User: I'm looking at one face of a globin domain-containing protein from Poaceae, the grass family, and a minibinder modelled against it. What kind of surface does the binder cover? These are the starting sequences.
Target: MAFSEAQEELVLRSWKAMKPDSESIALKFFLRIFEIAPAAKPMFPFLRDAGEDAPLESHPKLKAHAVTVFVMACESATQLRKTGDVKVREATLRRLGATHVRAGVADAHFEVVKTALLDTIEGAVPEMWTPEMKAAWEEAYDQLAAAIKEEMKLAAAA
Starting binder, 63 residues: SMSFSGFFLYELMKRNIAVKYEEGEMTLKEIYEEYAEYFKGFSEEIRETLKQAYEDLKEEYGQ

Expert: Mostly helical surface, with a nonpolar core and a charged rim. The core includes the target's V69, M72, A73, F110, L144 and I148. Around it sit charged target residues such as K82, D85, K87, R94, R95 and E151. The binder lays its helix 1 along the core, with F8, L9 and L12 packed there. Helix 2 adds Y35 and F39 near the target's M72, and helix 3 brings I46 to A64 and T68 and D56 to R95. All of this is computed: the structures are models and the verdicts on binding are a model's estimates, with nothing measured. Each round is compared with the incumbent, the best design so far, and a change is kept only if it is predicted to bind better.

User: Start with N16->V. N16 is in helix 1, and its side chain hydrogen-bonds to the backbone of the target's M72 and S76 and to the side chain of S76. Is the variant predicted to be better, worse, or the same as the incumbent?

Expert: About the same, by the prediction, so N16 stays. V16 gives up those hydrogen bonds and packs against the target's M72, E75, S76 and Q79 instead. Probably the new nonpolar contact roughly pays for the lost polar ones.

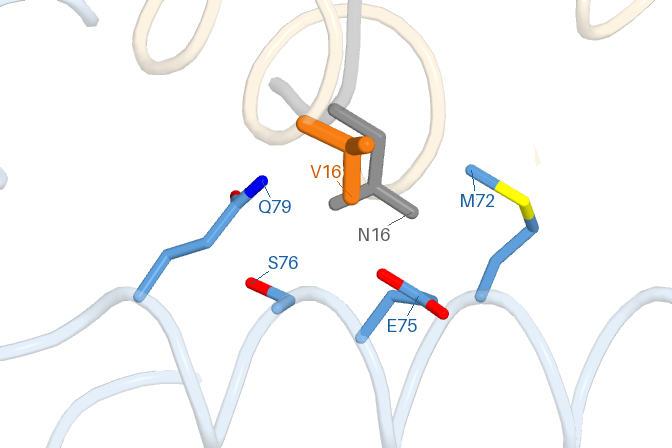
N16->V in close-up, with the old side chain gray, the new one orange, and the target's M72, E75, S76 and Q79 blue. Each close-up shows one of several predicted models, with close polar atoms joined by dashes; the description keeps to bonds found in a majority of the models.

User: Next is R15->A + E23->F, both in helix 1. R15 packs on the target's L144, and E23 forms a salt bridge with the target's K82. Do these changes make a better binder?

Expert: No, the model expects no real difference, and the incumbent stands. A15 now touches the target's T92, while F23 lies against K82, T83, G84 and V86. The whole binder also shifts in the model, and F4 and S5 find new neighbours. With two changes and a moved pose, neither change can be judged by itself.

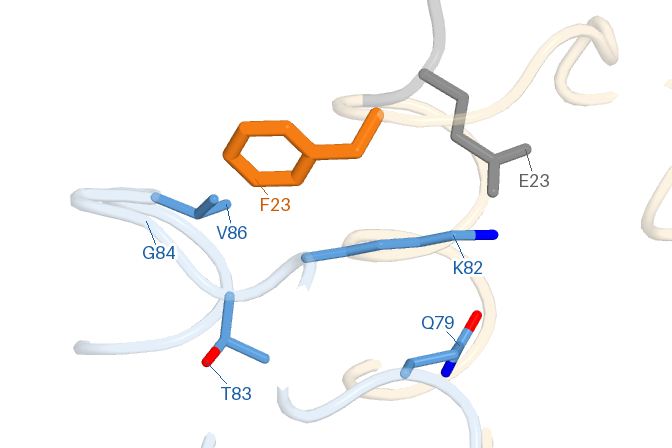
E23->F from the paired change, with the target's Q79, K82, T83, G84 and V86.

User: Now E60->L, in helix 3. E60 makes only slight contact with the target's A91 and R94. Does the change make the binder stickier?

Expert: Yes, it is predicted to be stickier, and L60 joins the incumbent. The leucine packs on the target's A91. A nonpolar side chain likely suits that alanine better than a charged one does.

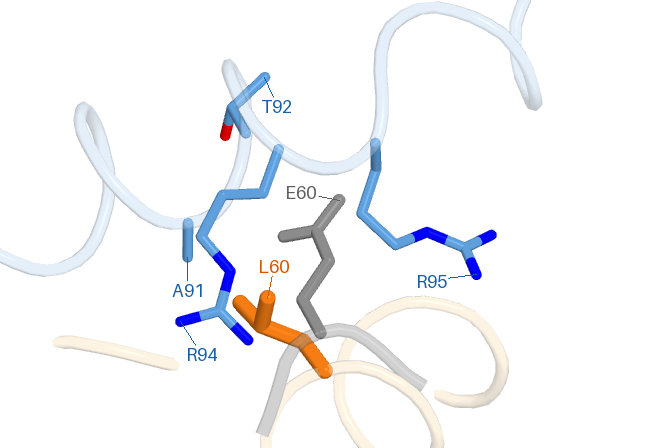
E60->L beside the target's A91, T92, R94 and R95.

User: Back to helix 1 for R15->I. In the present incumbent, R15 forms a salt bridge with the target's D85 and packs on L144. What is the expected outcome?

Expert: Strongly diminished binding, according to the prediction; R15 stays. I15 rests against the target's S76 and has no charge to offer D85. Losing that charge pairing is the likely reason, though hydrogen bonds from the binder's K14 to the target's T92 and from Y35 to E75 also vanish from the model.

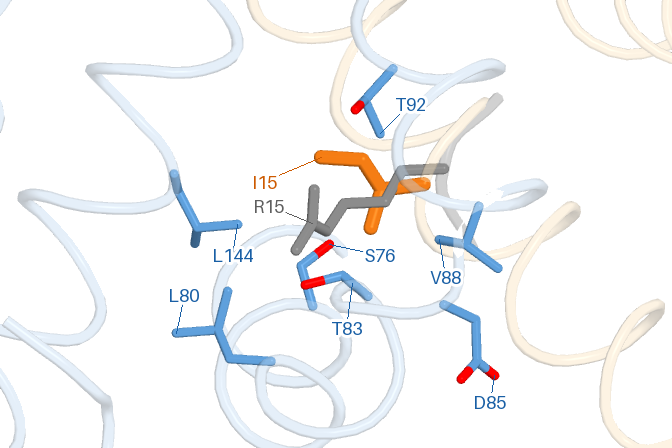
R15->I, shown with the target's S76, L80, T83, D85, V88, T92 and L144.

User: Here is a claim about F8->W. F8, in helix 1, packs on the target's V69, F110 and I148, and the claim is that the tryptophan variant and the incumbent bind about equally. True or false?

Expert: False; the variant is predicted to bind worse, so F8 is kept. W8 still meets F110 and I148 and adds the target's Y141, but it loses V69. Both side chains are aromatic, so size is the likelier problem: the larger ring system may not fit this spot as well.

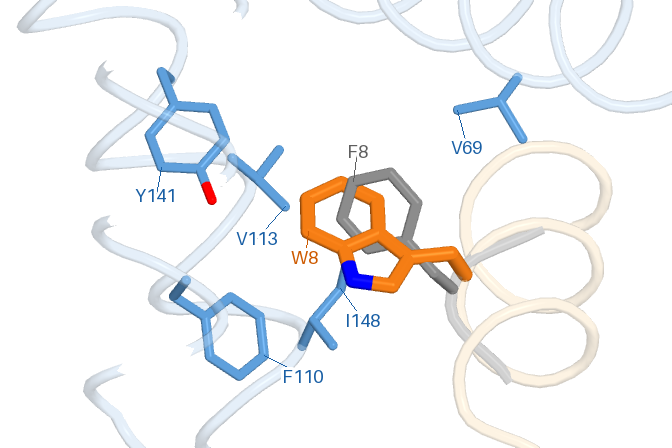
F8->W among the target's V69, F110, V113, Y141 and I148.

User: Consider Y61->N, near the end of helix 3, where Y61 packs on the target's K87. How does the variant compare with the incumbent?

Expert: It is modelled as binding more weakly, and Y61 remains. N61 hardly reaches K87. The small polar side chain probably can't replace the broad contact of a tyrosine ring along the lysine. Two more distant contacts also drop out, R15 with the target's D85 and Y35 with E75, so the loss may not be purely local.

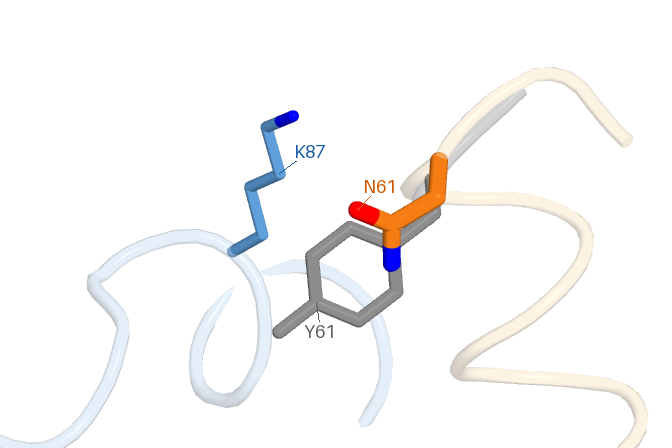
Y61->N next to the target's K87.

User: In helix 1, E11 packs on the target's I148 and E151, and its negative charge sits close to that of E151. Is E11->Y predicted to be better, worse, or the same?

Expert: Better, in the model's estimate, so Y11 is carried forward along with L60. Y11 packs on the target's V88, A147, I148 and E151. The change removes a likely repulsion between two acids and puts an aromatic ring against nonpolar neighbours; either effect, or both, could explain the gain.

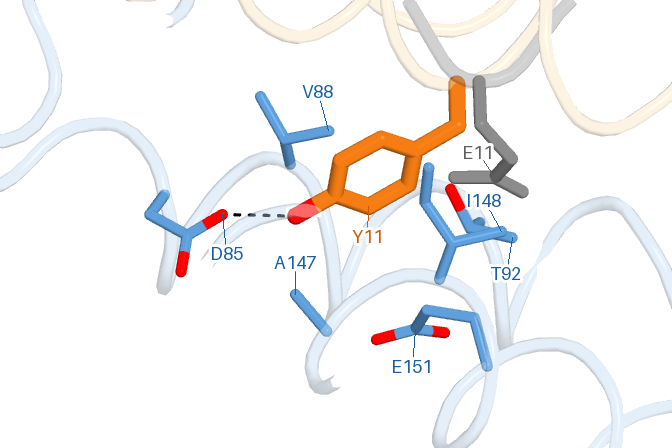
E11->Y with the target's D85, V88, T92, A147, I148 and E151.

User: One turn further along helix 1, L12 packs on the target's M72 and A73. Does L12->I make this a better binder?

Expert: No, a worse one by prediction, and L12 stays. I12 keeps M72 and A73 and even touches the target's L144, so the contacts don't account for the drop. The two side chains are equally greasy and differ in shape, which hints that shape matters here.

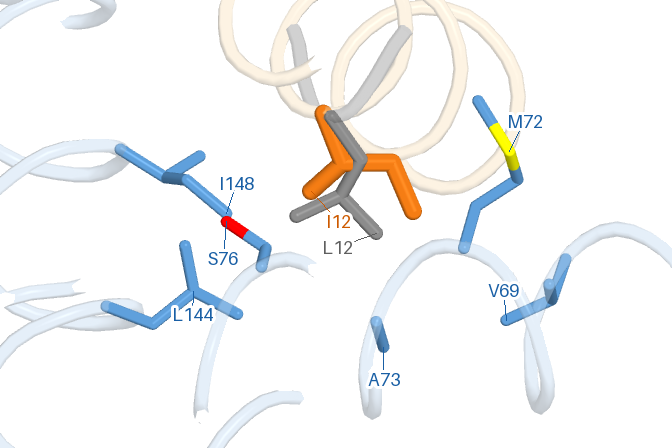
L12->I, with the target's V69, M72, A73, S76, L144 and I148.

User: Take M13->L + L60->I together. M13, in helix 1, packs on the target's M72; L60, in helix 3, now packs on K87 and A91. Is the pair stickier?

Expert: No, it is predicted to be less sticky, so neither change is kept. L13 still packs on M72, and I60 holds A91 but loses K87. The binder's E59 also swaps its salt bridge from the target's R95 to R94. This round can't say which change does the harm.

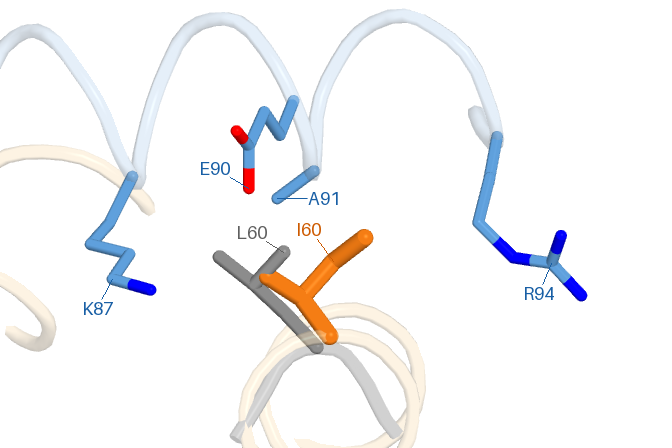
L60->I from the paired change, near the target's K87, E90, A91 and R94.

User: Then what is expected of L60->I alone, starting from the same contacts with the target's K87 and A91?

Expert: Probably unchanged binding, so the incumbent keeps L60. Oddly, I60 has no steady contact with the target in this model, and the contacts don't explain why that costs so little. It may be that an uncharged side chain matters more here than close packing. The result also shifts suspicion for the previous round toward M13->L, or toward the combination.

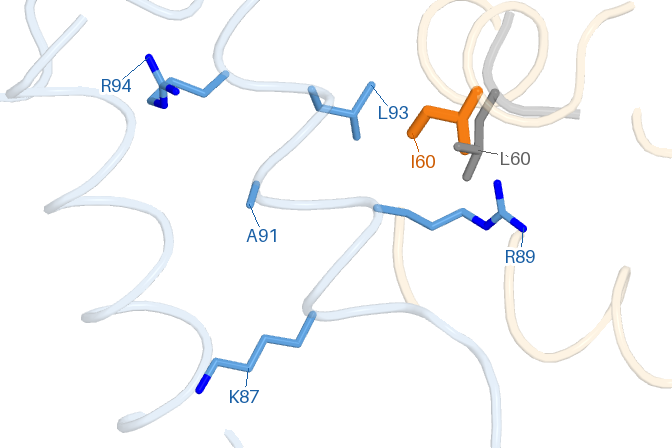
L60->I alone, with the target's K87, R89, A91, L93 and R94.

User: Return to position 12 with L12->Y. The leucine is still on the target's M72 and A73. Claim: the variant and the incumbent bind equally well. True or false?

Expert: False; the variant is predicted to bind far worse, and L12 stays. Y12 spreads over the target's M72, A73, S76, L144 and I148, yet the wider contact doesn't help. The ring is probably too bulky for this place and brings a polar hydroxyl into a largely nonpolar area. Elsewhere, Y11 loses its contact with the target's A147.

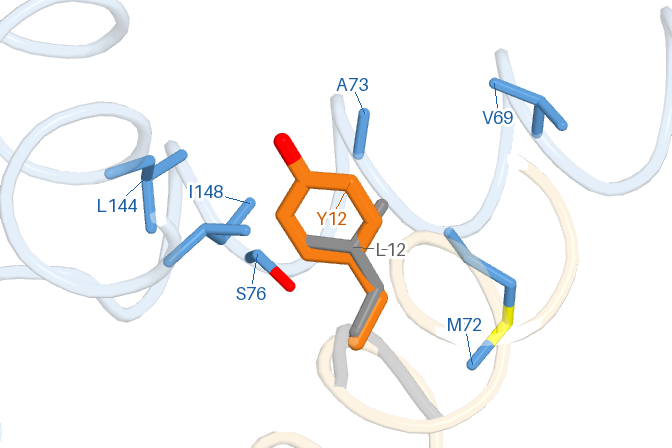
L12->Y facing the target's V69, M72, A73, S76, L144 and I148.

User: Next, S1->P + L60->I. S1, in the loop at the binder's start, packs on the target's H100, and L60 packs on K87 and A91. How does this variant bind compared with the incumbent?

Expert: More weakly, the model predicts, and both changes are dropped. P1 is left with only faint contact with H100, while I60 keeps A91 but not K87. Since L60->I alone comes out about even, the drop points to S1->P or to the pairing, but S1->P isn't isolated.

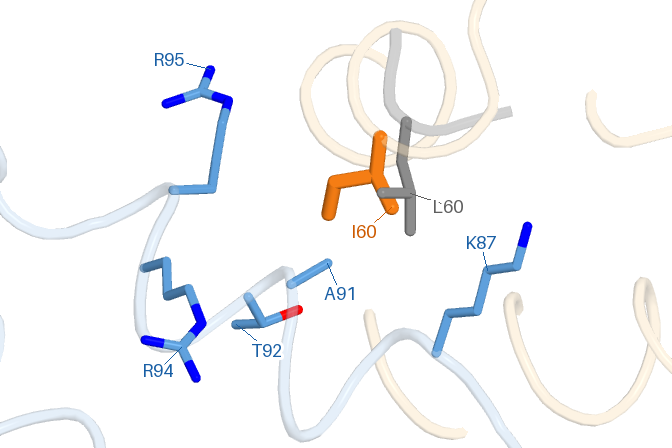
L60->I from this pair, with the target's K87, A91, T92, R94 and R95.

User: What about L12->V, again replacing the leucine that packs on the target's M72 and A73? Better, worse, or the same?

Expert: Worse, by the prediction; L12 holds its place. V12 touches the target's M72 and S76 but no longer A73. Valine is shorter than leucine, so it probably fills the space less well. Together with the isoleucine and tyrosine results, this suggests that being nonpolar isn't enough at position 12: size and shape count too.

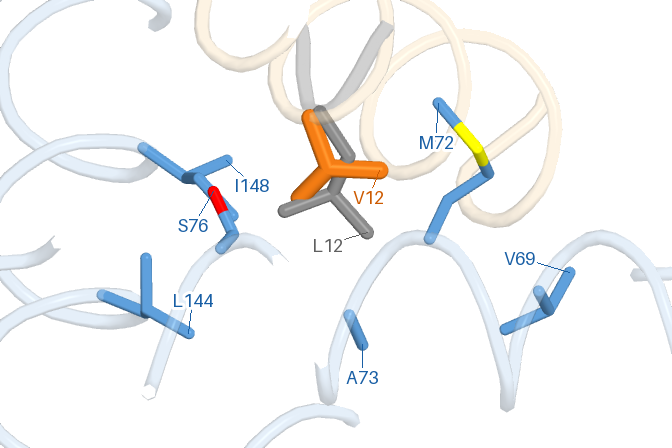
L12->V, with the target's V69, M72, A73, S76, L144 and I148.

User: Moving to helix 2, Y35 packs on the target's M72 and hydrogen-bonds to E75. Does Y35->A give a better binder?

Expert: No, it is expected to be a worse one, so Y35 stays. A35 has no steady contact with the target. The simplest reading is that alanine is too small to cover M72 and has no polar group to offer E75. The binder's K14 also loses its contacts with the target's V88 and T92, which may add to the loss.

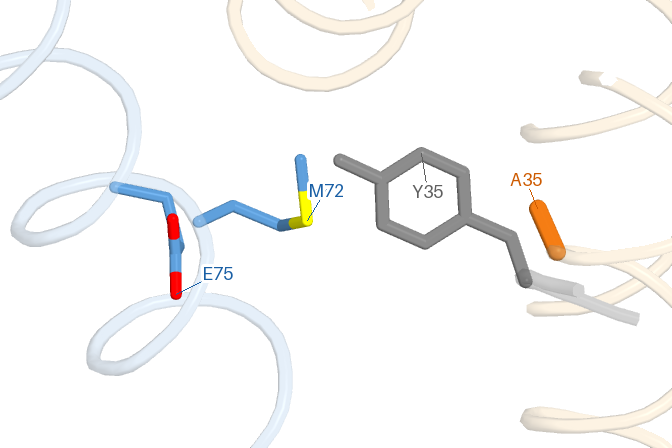
Y35->A beside the target's M72 and E75.

User: Position 15 again, now with R15->K. In the incumbent, the R15 side chain hydrogen-bonds to the backbone of the target's L80, packs on L80, and forms a salt bridge with D85. Is the lysine stickier?

Expert: No, the model makes it far less sticky, and R15 is kept. K15 packs on the target's L144 and loses both L80 and D85. The positive charge is still there, so charge alone doesn't seem to be enough. Arginine can form more hydrogen bonds than lysine, which may be what counts.

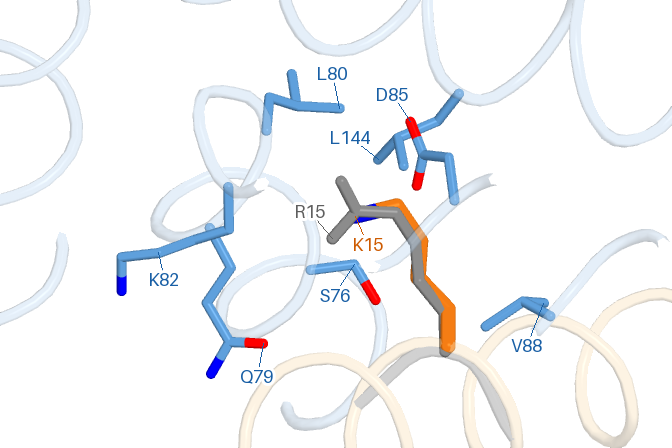
R15->K with the target's S76, Q79, L80, K82, D85, V88 and L144.

User: Now S1->P + S43->D, both in loops. S1 packs on the target's H100, and S43 has no steady contact with the target. What is the expected outcome?

Expert: Probably improved binding, so the incumbent now carries P1 and D43 as well as Y11 and L60. P1 only grazes the target's H100 and R102. D43 packs on the target's K61 and hydrogen-bonds to H65, and an acidic side chain suits a lysine neighbour. That makes D43 the likelier source of the gain, but neither change is tested alone.

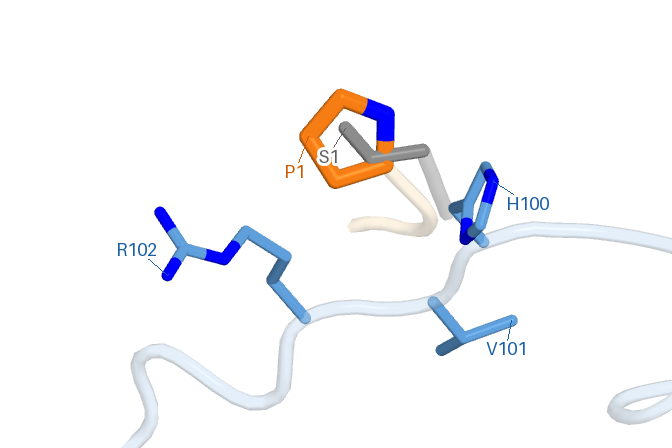
S1->P from this pair, near the target's H100, V101 and R102.

User: Finally for this stretch of helix 1, M13->Y. M13 packs on the target's M72. Claim: the variant and the incumbent bind about equally. True or false?

Expert: True, about equally, as far as the prediction can tell, and M13 stays. Y13 keeps M72 and adds the target's T68. The ring probably covers M72 about as well as the methionine does, with no clear profit from the extra reach.

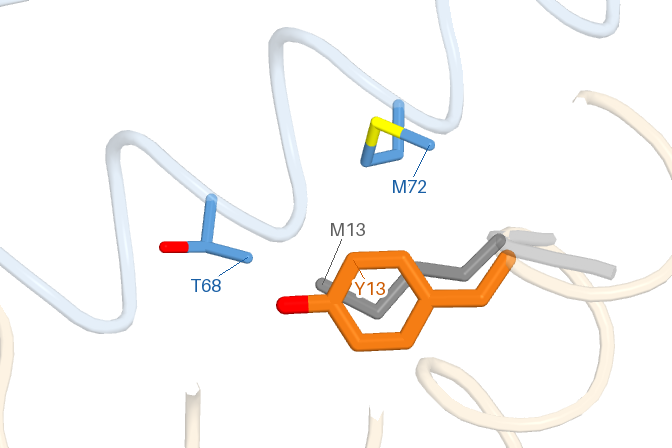
M13->Y against the target's T68 and M72.

User: So which design is the overall best, and what does it look like?

Expert: It is the incumbent as it stands, with S1->P, E11->Y, S43->D and E60->L relative to the start. It is predicted to bind far better than the starting design, and the model is confident about how it sits on the target. Whether it really binds is unknown.
Final binder: PMSFSGFFLYYLMKRNIAVKYEEGEMTLKEIYEEYAEYFKGFDEEIRETLKQAYEDLKELYGQ

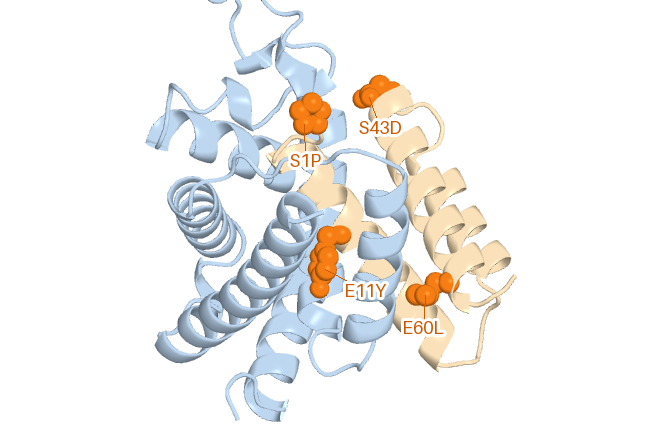
The whole final complex, with the target pale blue, the binder pale orange, and the side chains that differ from the start shown as orange spheres.

User: What does this target want from a binder?

Expert: The predictions favor a nonpolar helix 1 along the target's core, with polar contacts placed at the rim. Position 12 is the most consistent: leucine beats isoleucine, valine and tyrosine against the target's M72 and A73. Position 8 favors phenylalanine over the larger tryptophan. Position 11 favors tyrosine over an acid, which would sit close to the target's E151.

Position 15 favors arginine; isoleucine and lysine both look far worse. One caution is that alanine there, paired with E23->F in the starting design, comes out about even in a shifted pose. Position 13 accepts methionine or tyrosine, while leucine is doubtful, having been tried only beside L60->I. Position 16 is tolerant, at least in the starting design, where asparagine and valine come out level.

On helix 2, position 35 needs a side chain with reach, such as tyrosine, to cover the target's M72 and meet E75. On helix 3, position 60 does better with leucine than with glutamate, and isoleucine alone does about as well as leucine. Position 61 favors tyrosine over asparagine on the target's K87. In the loop, aspartate at 43 looks promising near the target's K61 and H65, though its gain is shared with S1->P.

What to avoid, then, is an acid facing E151, a small side chain at 35, a bulkier ring at 8, and any swap at 12 that relies on greasiness alone. Extra contact is not a reliable guide either: tyrosine at 12 touches more of the target and is still predicted to bind far worse.